Biochemist: What surface does this 90-residue minibinder cover on its target, a DJ-1/PfpI domain-containing protein from Dikarya?

Target: MRNTKSLLRIGVMLESVQLLDIAGIDIFGNLGKDYLTSVQSMMPQAAQYLDIAPKIEWHYVSSTMEPMTLTPSTKIIPTETYDDCPRDLDIVLTGGPLVSVRPEAADRYMKEAWETTRVWMTTCVGAMWLADSGVLDGHNATTNRGVLPAAKKLHPKVNWLDQRWVIDEKPYAGEGKGELWTGGGAGAGLDMIGTYVLNNFNQSFVNSMSLLPLQMGPDIEKGQFYTN

Starting binder: ISDENLDMSLKRDDKRGVHIVTVTADGAIYDIDIKADDPAVKQMSDSQLMWVGFMIMFQARQGQKTEIDATIHLTVDGKDETIDVSLKKN

Computed backbone of the complex, before any changes:
Amino acid sequence: MRNTKSLLRIGVMLESVQLLDIAGIDIFGNLGKDYLTSVQSMMPQAAQYLDIAPKIEWHYVSSTMEPMTLTPSTKIIPTETYDDCPRDLDIVLTGGPLVSVRPEAADRYMKEAWETTRVWMTTCVGAMWLADSGVLDGHNATTNRGVLPAAKKLHPKVNWLDQRWVIDEKPYAGEGKGELWTGGGAGAGLDMIGTYVLNNFNQSFVNSMSLLPLQMGPDIEKGQFYTN
Amino acid sequence: ISDENLDMSLKRDDKRGVHIVTVTADGAIYDIDIKADDPAVKQMSDSQLMWVGFMIMFQARQGQKTEIDATIHLTVDGKDETIDVSLKKN
Repeated sequence: MRNTKSLLRIGVMLESVQLLDIAGIDIFGNLGKDYLTSVQSMMPQAAQYLDIAPKIEWHYVSSTMEPMTLTPSTKIIPTETYDDCPRDLDIVLTGGPLVSVRPEAADRYMKEAWETTRVWMTTCVGAMWLADSGVLDGHNATTNRGVLPAAKKLHPKVNWLDQRWVIDEKPYAGEGKGELWTGGGAGAGLDMIGTYVLNNFNQSFVNSMSLLPLQMGPDIEKGQFYTN
Repeated sequence: ISDENLDMSLKRDDKRGVHIVTVTADGAIYDIDIKADDPAVKQMSDSQLMWVGFMIMFQARQGQKTEIDATIHLTVDGKDETIDVSLKKN
């Protein structure tokens, strides 16, 4: 299904995440109209895609406005708190903290936004935060492969699958199909996001502006599955 | 670790002031003590405590360690907090 919206609204949950778990936002960023405009003089091929590139509205959300320190000591300044973040974004990405206390505000956001966000994406152990909130009960999902046994013990009502990512339908009150994309480790999460954009945007556009410049090429058909 | 080869339980040891997460993985038994009076620990559910225990055990297996004594630093609602943990493989 091809994205036809002129505005794409993306939320990124920052709380205690590993940088690599959210780095896939660069794949989306390279598809934004503002990015194409900014690189057009250096990458003339951008001109042919301007008409189909969405404008991207970014929401970097945390429990406070304080800079969030990520695993490599990088700091990201949130754009808003969970209480201020819209519940009706097109895509929300939840990365995986190794050890954290899940803030009540994040839990409230996930529960309130679940049925009004069209696509929810997780990477690594980010699915554990959704599972803790209860919204994953009854869904097919995955998490970091090494922790799947713990996920099954702690959240037995979730159907945990041993795959690099899992795609499921979720409730959604708006137009279109609600989707849940849960990725395994951070590398699987990058391939997952690459696969999502290949499936949902013009493939020539995605390859030319996003994946080839990033030296990525996920296998849409087989990359979802472990080989060992 | 297969599903059948993992077991986790949680108990409290008031004399030592710790939560004890016992993780049995592939026949090996690990006890993870989590200091109960750390402010961050007081905010954790049983599920979160067992998750911490599992992650420490997972790290010990990756490093082939039989003992760990560590302080985990994290941010809770904008405040710097710590979690004191120790692991012993039995």

Structural biologist: A largely hydrophobic patch: the target's helical stretch from Gly146 to Leu154, nearby Val125 and Met128, and a loop around Val99. The binder covers it mainly with helix 2 and strands 1 and 4. Every structure and outcome here is computed, not measured. Each round swaps binder residues in the current lead, initially the starting design, and only improvements carry forward.

Biochemist: What happens with Asp3 to Asn, Met8 to Gln and Leu74 to Ile?

Structural biologist: Predicted binding is far weaker. Originally, loop residue Asp3 forms a salt bridge with target Lys152, Met8 on strand 1 covers target Ala150, Lys153 and Leu154, and Leu74 on strand 4 meets target Ser100. Losing charge and hydrophobicity may hurt, but the variant cannot be placed reliably, so its contacts are unknown.

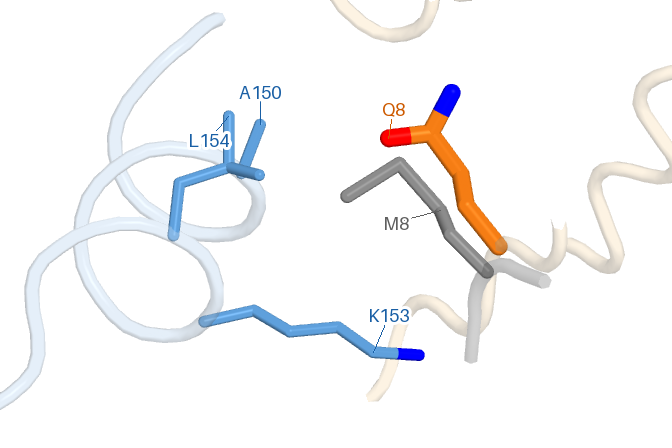
Met8 to Gln beside target Ala150, Lys153 and Leu154, with the old side chain gray, the new orange and the target blue. Dashes in these pictures mark polar contacts in a single prediction; a bond that most other predictions lack is treated as absent in the text.

Biochemist: And Asp3 to Gln, Met8 to Trp and Phe58 to Asp?

Structural biologist: That scores level with the start. Binder positions 3 and 58 release target Lys152 and Gly146, while Trp8 keeps methionine's partners. New packing elsewhere, against target Leu98, Val99 and Arg102, may offset the losses.

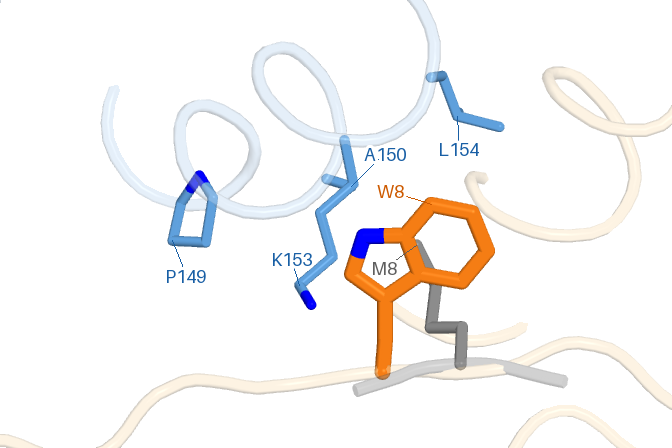
Met8 to Trp beside target Ala150, Lys153 and Leu154.

Biochemist: What about Ser47 to Asp, Val52 to Met and Phe54 to Leu, on helix 2?

Structural biologist: It is less likely to bind, by the model. Ser47 and Val52 only graze the target, whereas Phe54 rests on target Val147 and Ala150. Removing that ring could matter, but no dependable arrangement emerges, and the swaps cannot be separated.

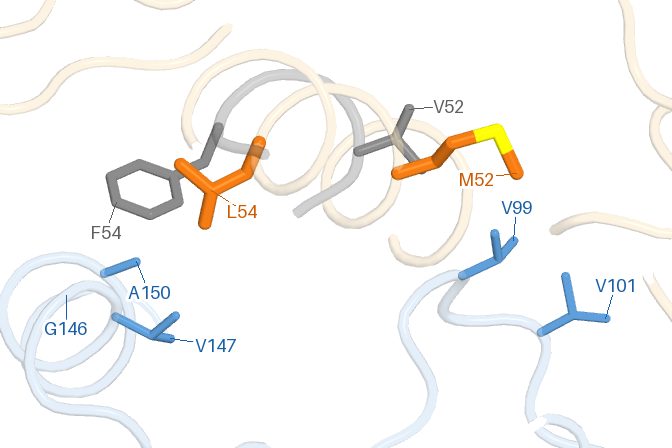
Phe54 to Leu and Val52 to Met near target Val99, Val147 and Ala150.

Biochemist: Trp51 to Phe, alone?

Structural biologist: This scores above the start and becomes the current lead. From helix 2, the smaller ring retains target Val125, Met128, Val147 and Leu154, dropping Ala150. It may fit this hydrophobic pocket more comfortably, though contacts alone don't explain the gain; binder Asp3 even loses its salt bridge.

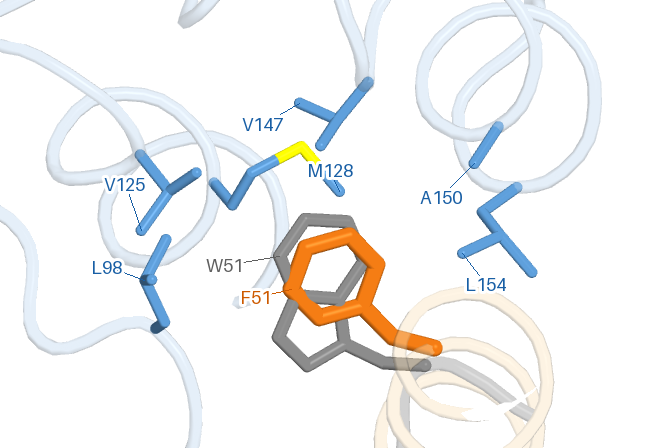
Trp51 to Phe among target Val125, Met128, Val147 and Leu154.

Biochemist: How does Phe51 to Asn fare?

Structural biologist: It is predicted to bind more weakly. The short amide only brushes the pocket that the ring fills, and binder Phe54 loses target Val147. A small polar group probably covers these nonpolar side chains poorly.

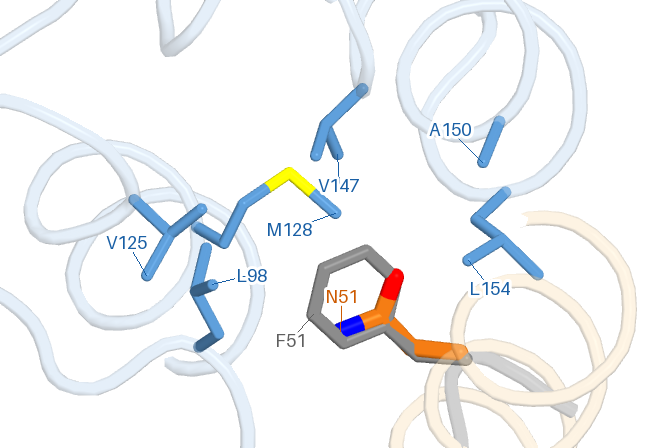
Phe51 to Asn among target Val125, Met128, Val147 and Leu154.

Biochemist: And Gly78 to Ser, in a binder loop?

Structural biologist: Predicted binding is essentially unchanged. Glycine hardly reaches the target, while serine hydrogen-bonds to target Thr64 and lies against Glu66. The new bond may merely replace one with water.

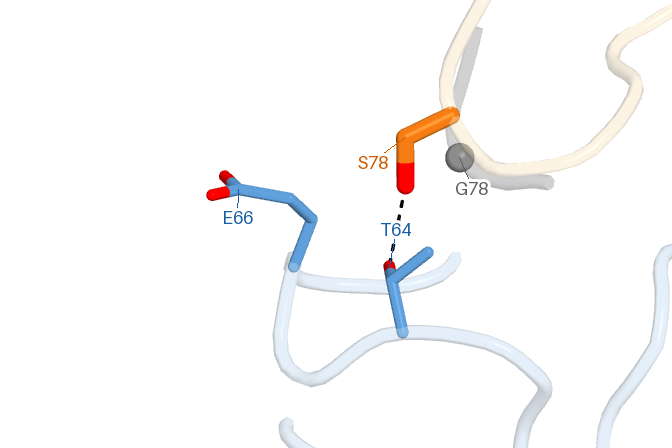
Gly78 to Ser beside target Thr64 and Glu66.

Biochemist: What of Leu6 to Phe, Phe54 to Tyr and Gly78 to Gln?

Structural biologist: The round scores about even with the current lead. On strand 1, Phe6 adds packing against target Ala150 and Lys153 but loses leucine's backbone hydrogen bond to Lys153. Tyr54 keeps its ring contacts and bonds to the backbone of target Gly146, and Gln78 bonds to target Ser62, Thr64 and Glu66. Extra contacts need not improve a design.

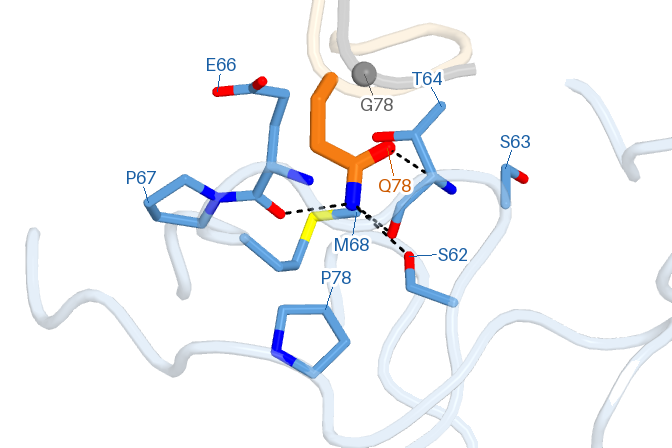
Gly78 to Gln near target Ser62, Thr64, Glu66 and Met68.

Biochemist: Ser47 to Glu, Val52 to Ala and Val76 to Pro?

Structural biologist: It is about as likely to bind, by the model. Glu47 stays peripheral, and Ala52 gives up a faint touch on target Val99. Position 76, on strand 4, trades target Val101 for Glu66 and Met68, perhaps an even exchange.

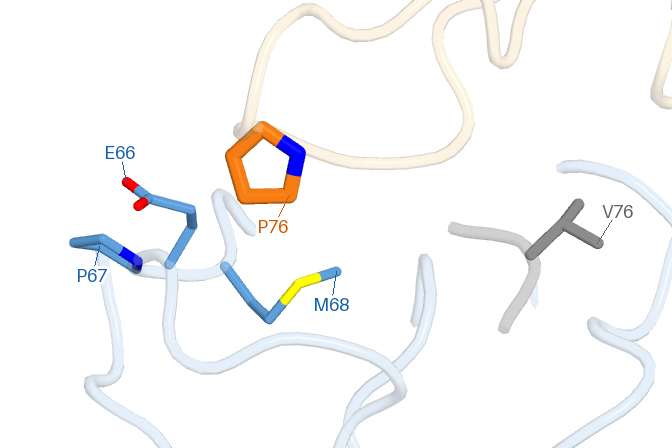
Val76 to Pro near target Glu66, Pro67 and Met68, with the old binder laid onto the new pose.

Biochemist: What does Phe51 to Tyr do?

Structural biologist: Predicted binding holds steady, so Phe51 stays. Of the ring's packing partners, tyrosine keeps only target Val147, but it hydrogen-bonds to the backbone of target Leu98, which may compensate.

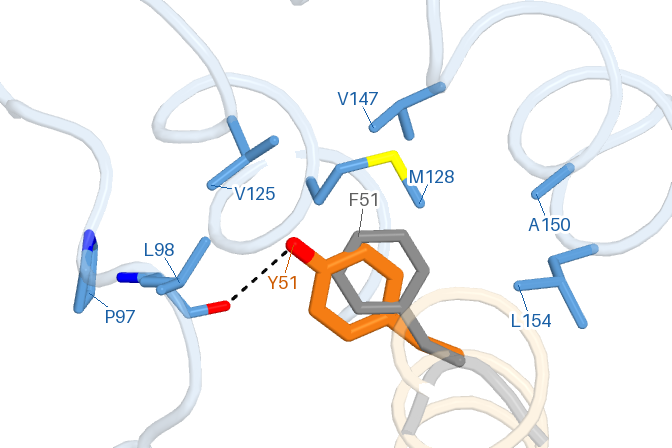
Phe51 to Tyr among target Leu98, Val125, Met128 and Val147.

Biochemist: And Ser47 to Asn, Val52 to Leu and Phe58 to Leu?

Structural biologist: This combination is predicted to bind more tightly, and all three join Phe51 in the current lead. Where serine only grazes target Leu154, Asn47 presses against it and hydrogen-bonds to its backbone. The longer Leu52 settles onto target Val99, while position 58 remains marginal. Binder Met55 also gains target Leu98. Helix 2 seems better seated, though no single swap can take the credit.

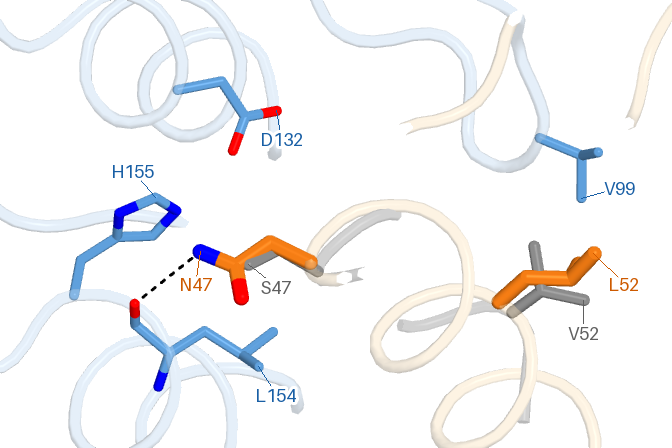
Ser47 to Asn and Val52 to Leu near target Val99 and Leu154.

Biochemist: How about Lys15 to Glu, Asp33 to Glu and Met55 to Gln?

Structural biologist: That scores much like the current lead. Binder positions 15, in a loop, and 33, on strand 3, make no lasting target contact either way. On helix 2, Gln55 exchanges packing against target Leu98 and Val147 for a hydrogen bond to the Leu98 backbone, apparently a fair trade.

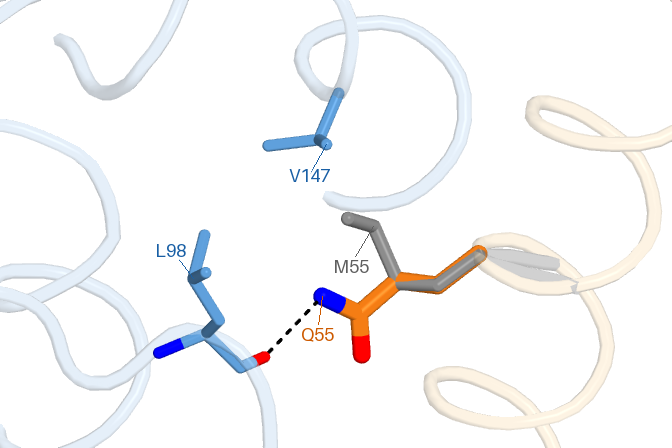
Met55 to Gln beside target Leu98 and Val147.

Biochemist: Met8 to Leu?

Structural biologist: There is no clear change in predicted binding. Leucine loses target Lys153 but still covers Ala150 and Leu154, preserving the hydrophobic pairing.

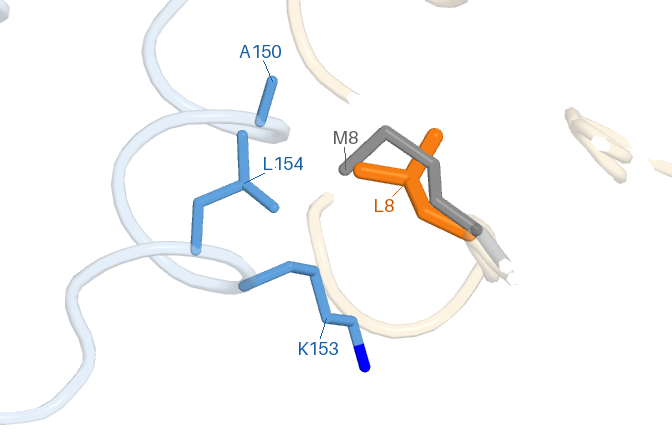
Met8 to Leu beside target Ala150, Lys153 and Leu154.

Biochemist: And Met8 to Ile?

Structural biologist: It also scores level, so Met8 remains. Isoleucine holds only target Ala150, suggesting that methionine's full reach is dispensable.

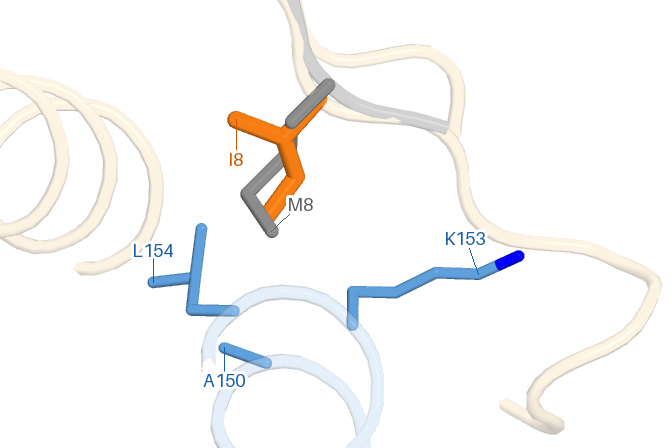
Met8 to Ile beside target Ala150, Lys153 and Leu154.

Biochemist: What comes of Phe51 to Lys?

Structural biologist: It scores below the current lead. Lysine retains only target Met128 from the pocket, and binder Phe54 loses target Val147. A flexible, charged chain is probably a poor substitute for a ring in such nonpolar surroundings.

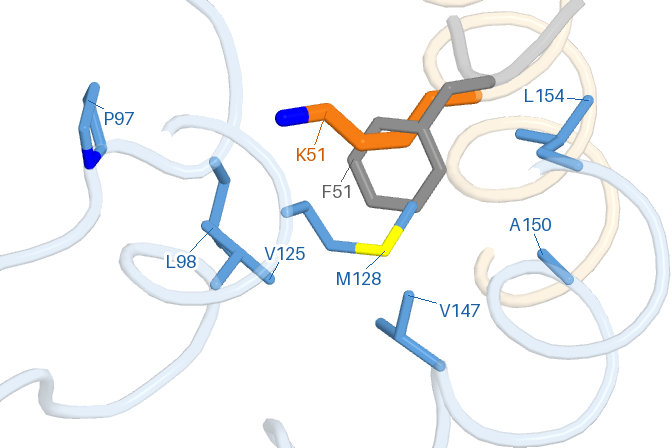
Phe51 to Lys among target Val125, Met128, Val147 and Leu154.

Biochemist: Met8 to Tyr, Phe51 to Met and Met55 to Ala together?

Structural biologist: By the model, that is far less likely to bind. Met51 loses target Val125, Met128 and Ala150, and Ala55 no longer reaches target Val147. Tyr8 leaves target Ala150 and bonds to the backbone of Leu154, which binder Asn47 releases. Thinner packing along helix 2 is a plausible cause, but the swaps act together.

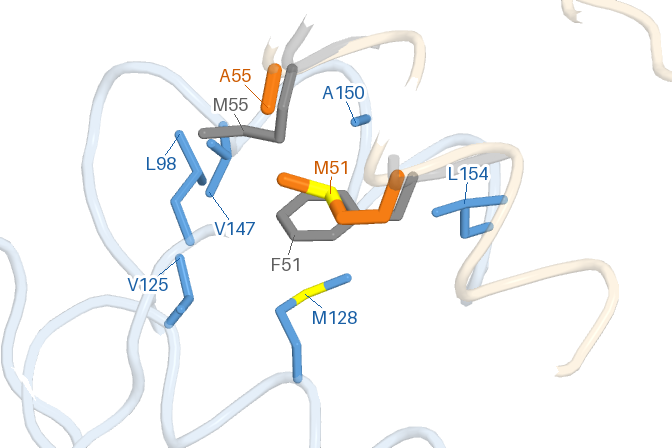
Phe51 to Met and Met55 to Ala near target Leu98, Val125, Met128 and Val147.

Biochemist: What about Asp3 to Ala?

Structural biologist: Predicted binding stays about the same. Alanine keeps both the packing against target Lys152 and the backbone hydrogen bond to Lys153, so the charge appears unnecessary here.

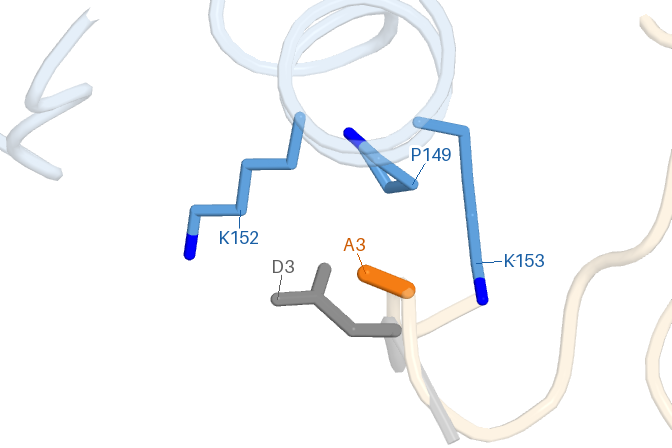
Asp3 to Ala beside target Pro149, Lys152 and Lys153.

Biochemist: And Ile1 to Met, Ala40 to Leu and Gln48 to Phe?

Structural biologist: Predicted binding is weaker. Terminal Met1 keeps target Pro149, Leu40 on helix 1 closes on target Val101, and Phe48 on helix 2 turns a glancing contact into packing against target Arg102, Met128, Trp129 and Asp132. However, binder Leu74 and Val76 lose target Ser100 and Val101, so the added bulk may displace strand 4.

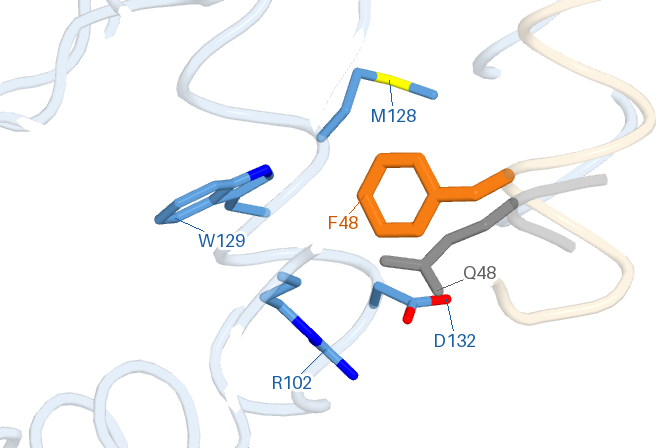
Gln48 to Phe among target Arg102, Met128, Trp129 and Asp132.

Biochemist: Which design is best overall?

Structural biologist: The one carrying Ser47 to Asn, Trp51 to Phe, Val52 to Leu and Phe58 to Leu. It scores far above the start, with a confidently predicted interface.

Final binder: ISDENLDMSLKRDDKRGVHIVTVTADGAIYDIDIKADDPAVKQMSDNQLMFLGFMIMLQARQGQKTEIDATIHLTVDGKDETIDVSLKKN

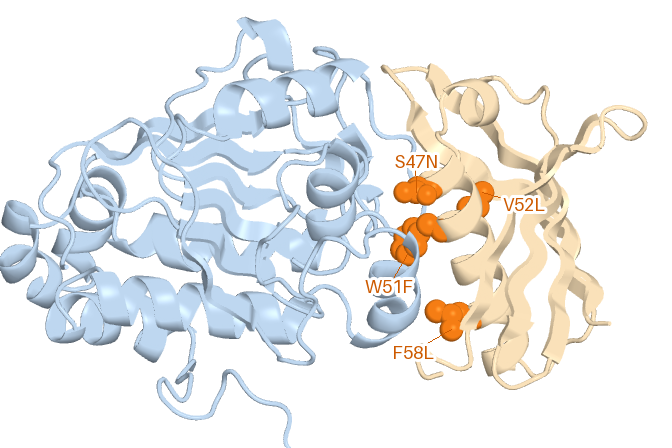
The final complex, with the target pale blue, the binder pale orange and side chains that differ from the start as orange spheres.

Biochemist: So what does this target want from a binder?

Structural biologist: Most clearly, the predictions favor a single aromatic ring at binder position 51, facing target Val125, Met128, Val147 and Leu154. Phenylalanine scores above tryptophan, and tyrosine matches phenylalanine. Around it, they favor Asn47, Leu52 and Leu58 as a set, providing an amide for the target's Leu154 backbone and an aliphatic chain for its Val99. The best design also keeps the Phe54 ring over target Val147 and Ala150, and strand 4 against the target loop from Val99 to Val101. Binder position 8 accepts several hydrophobic side chains.

The predictions argue against a small polar or charged residue at binder position 51 and, less certainly, against thinning the packing at 51 and 55 together or crowding 40 and 48. Keeping the charge at binder position 3 or adding hydrogen bonds from 78 brings no evident benefit.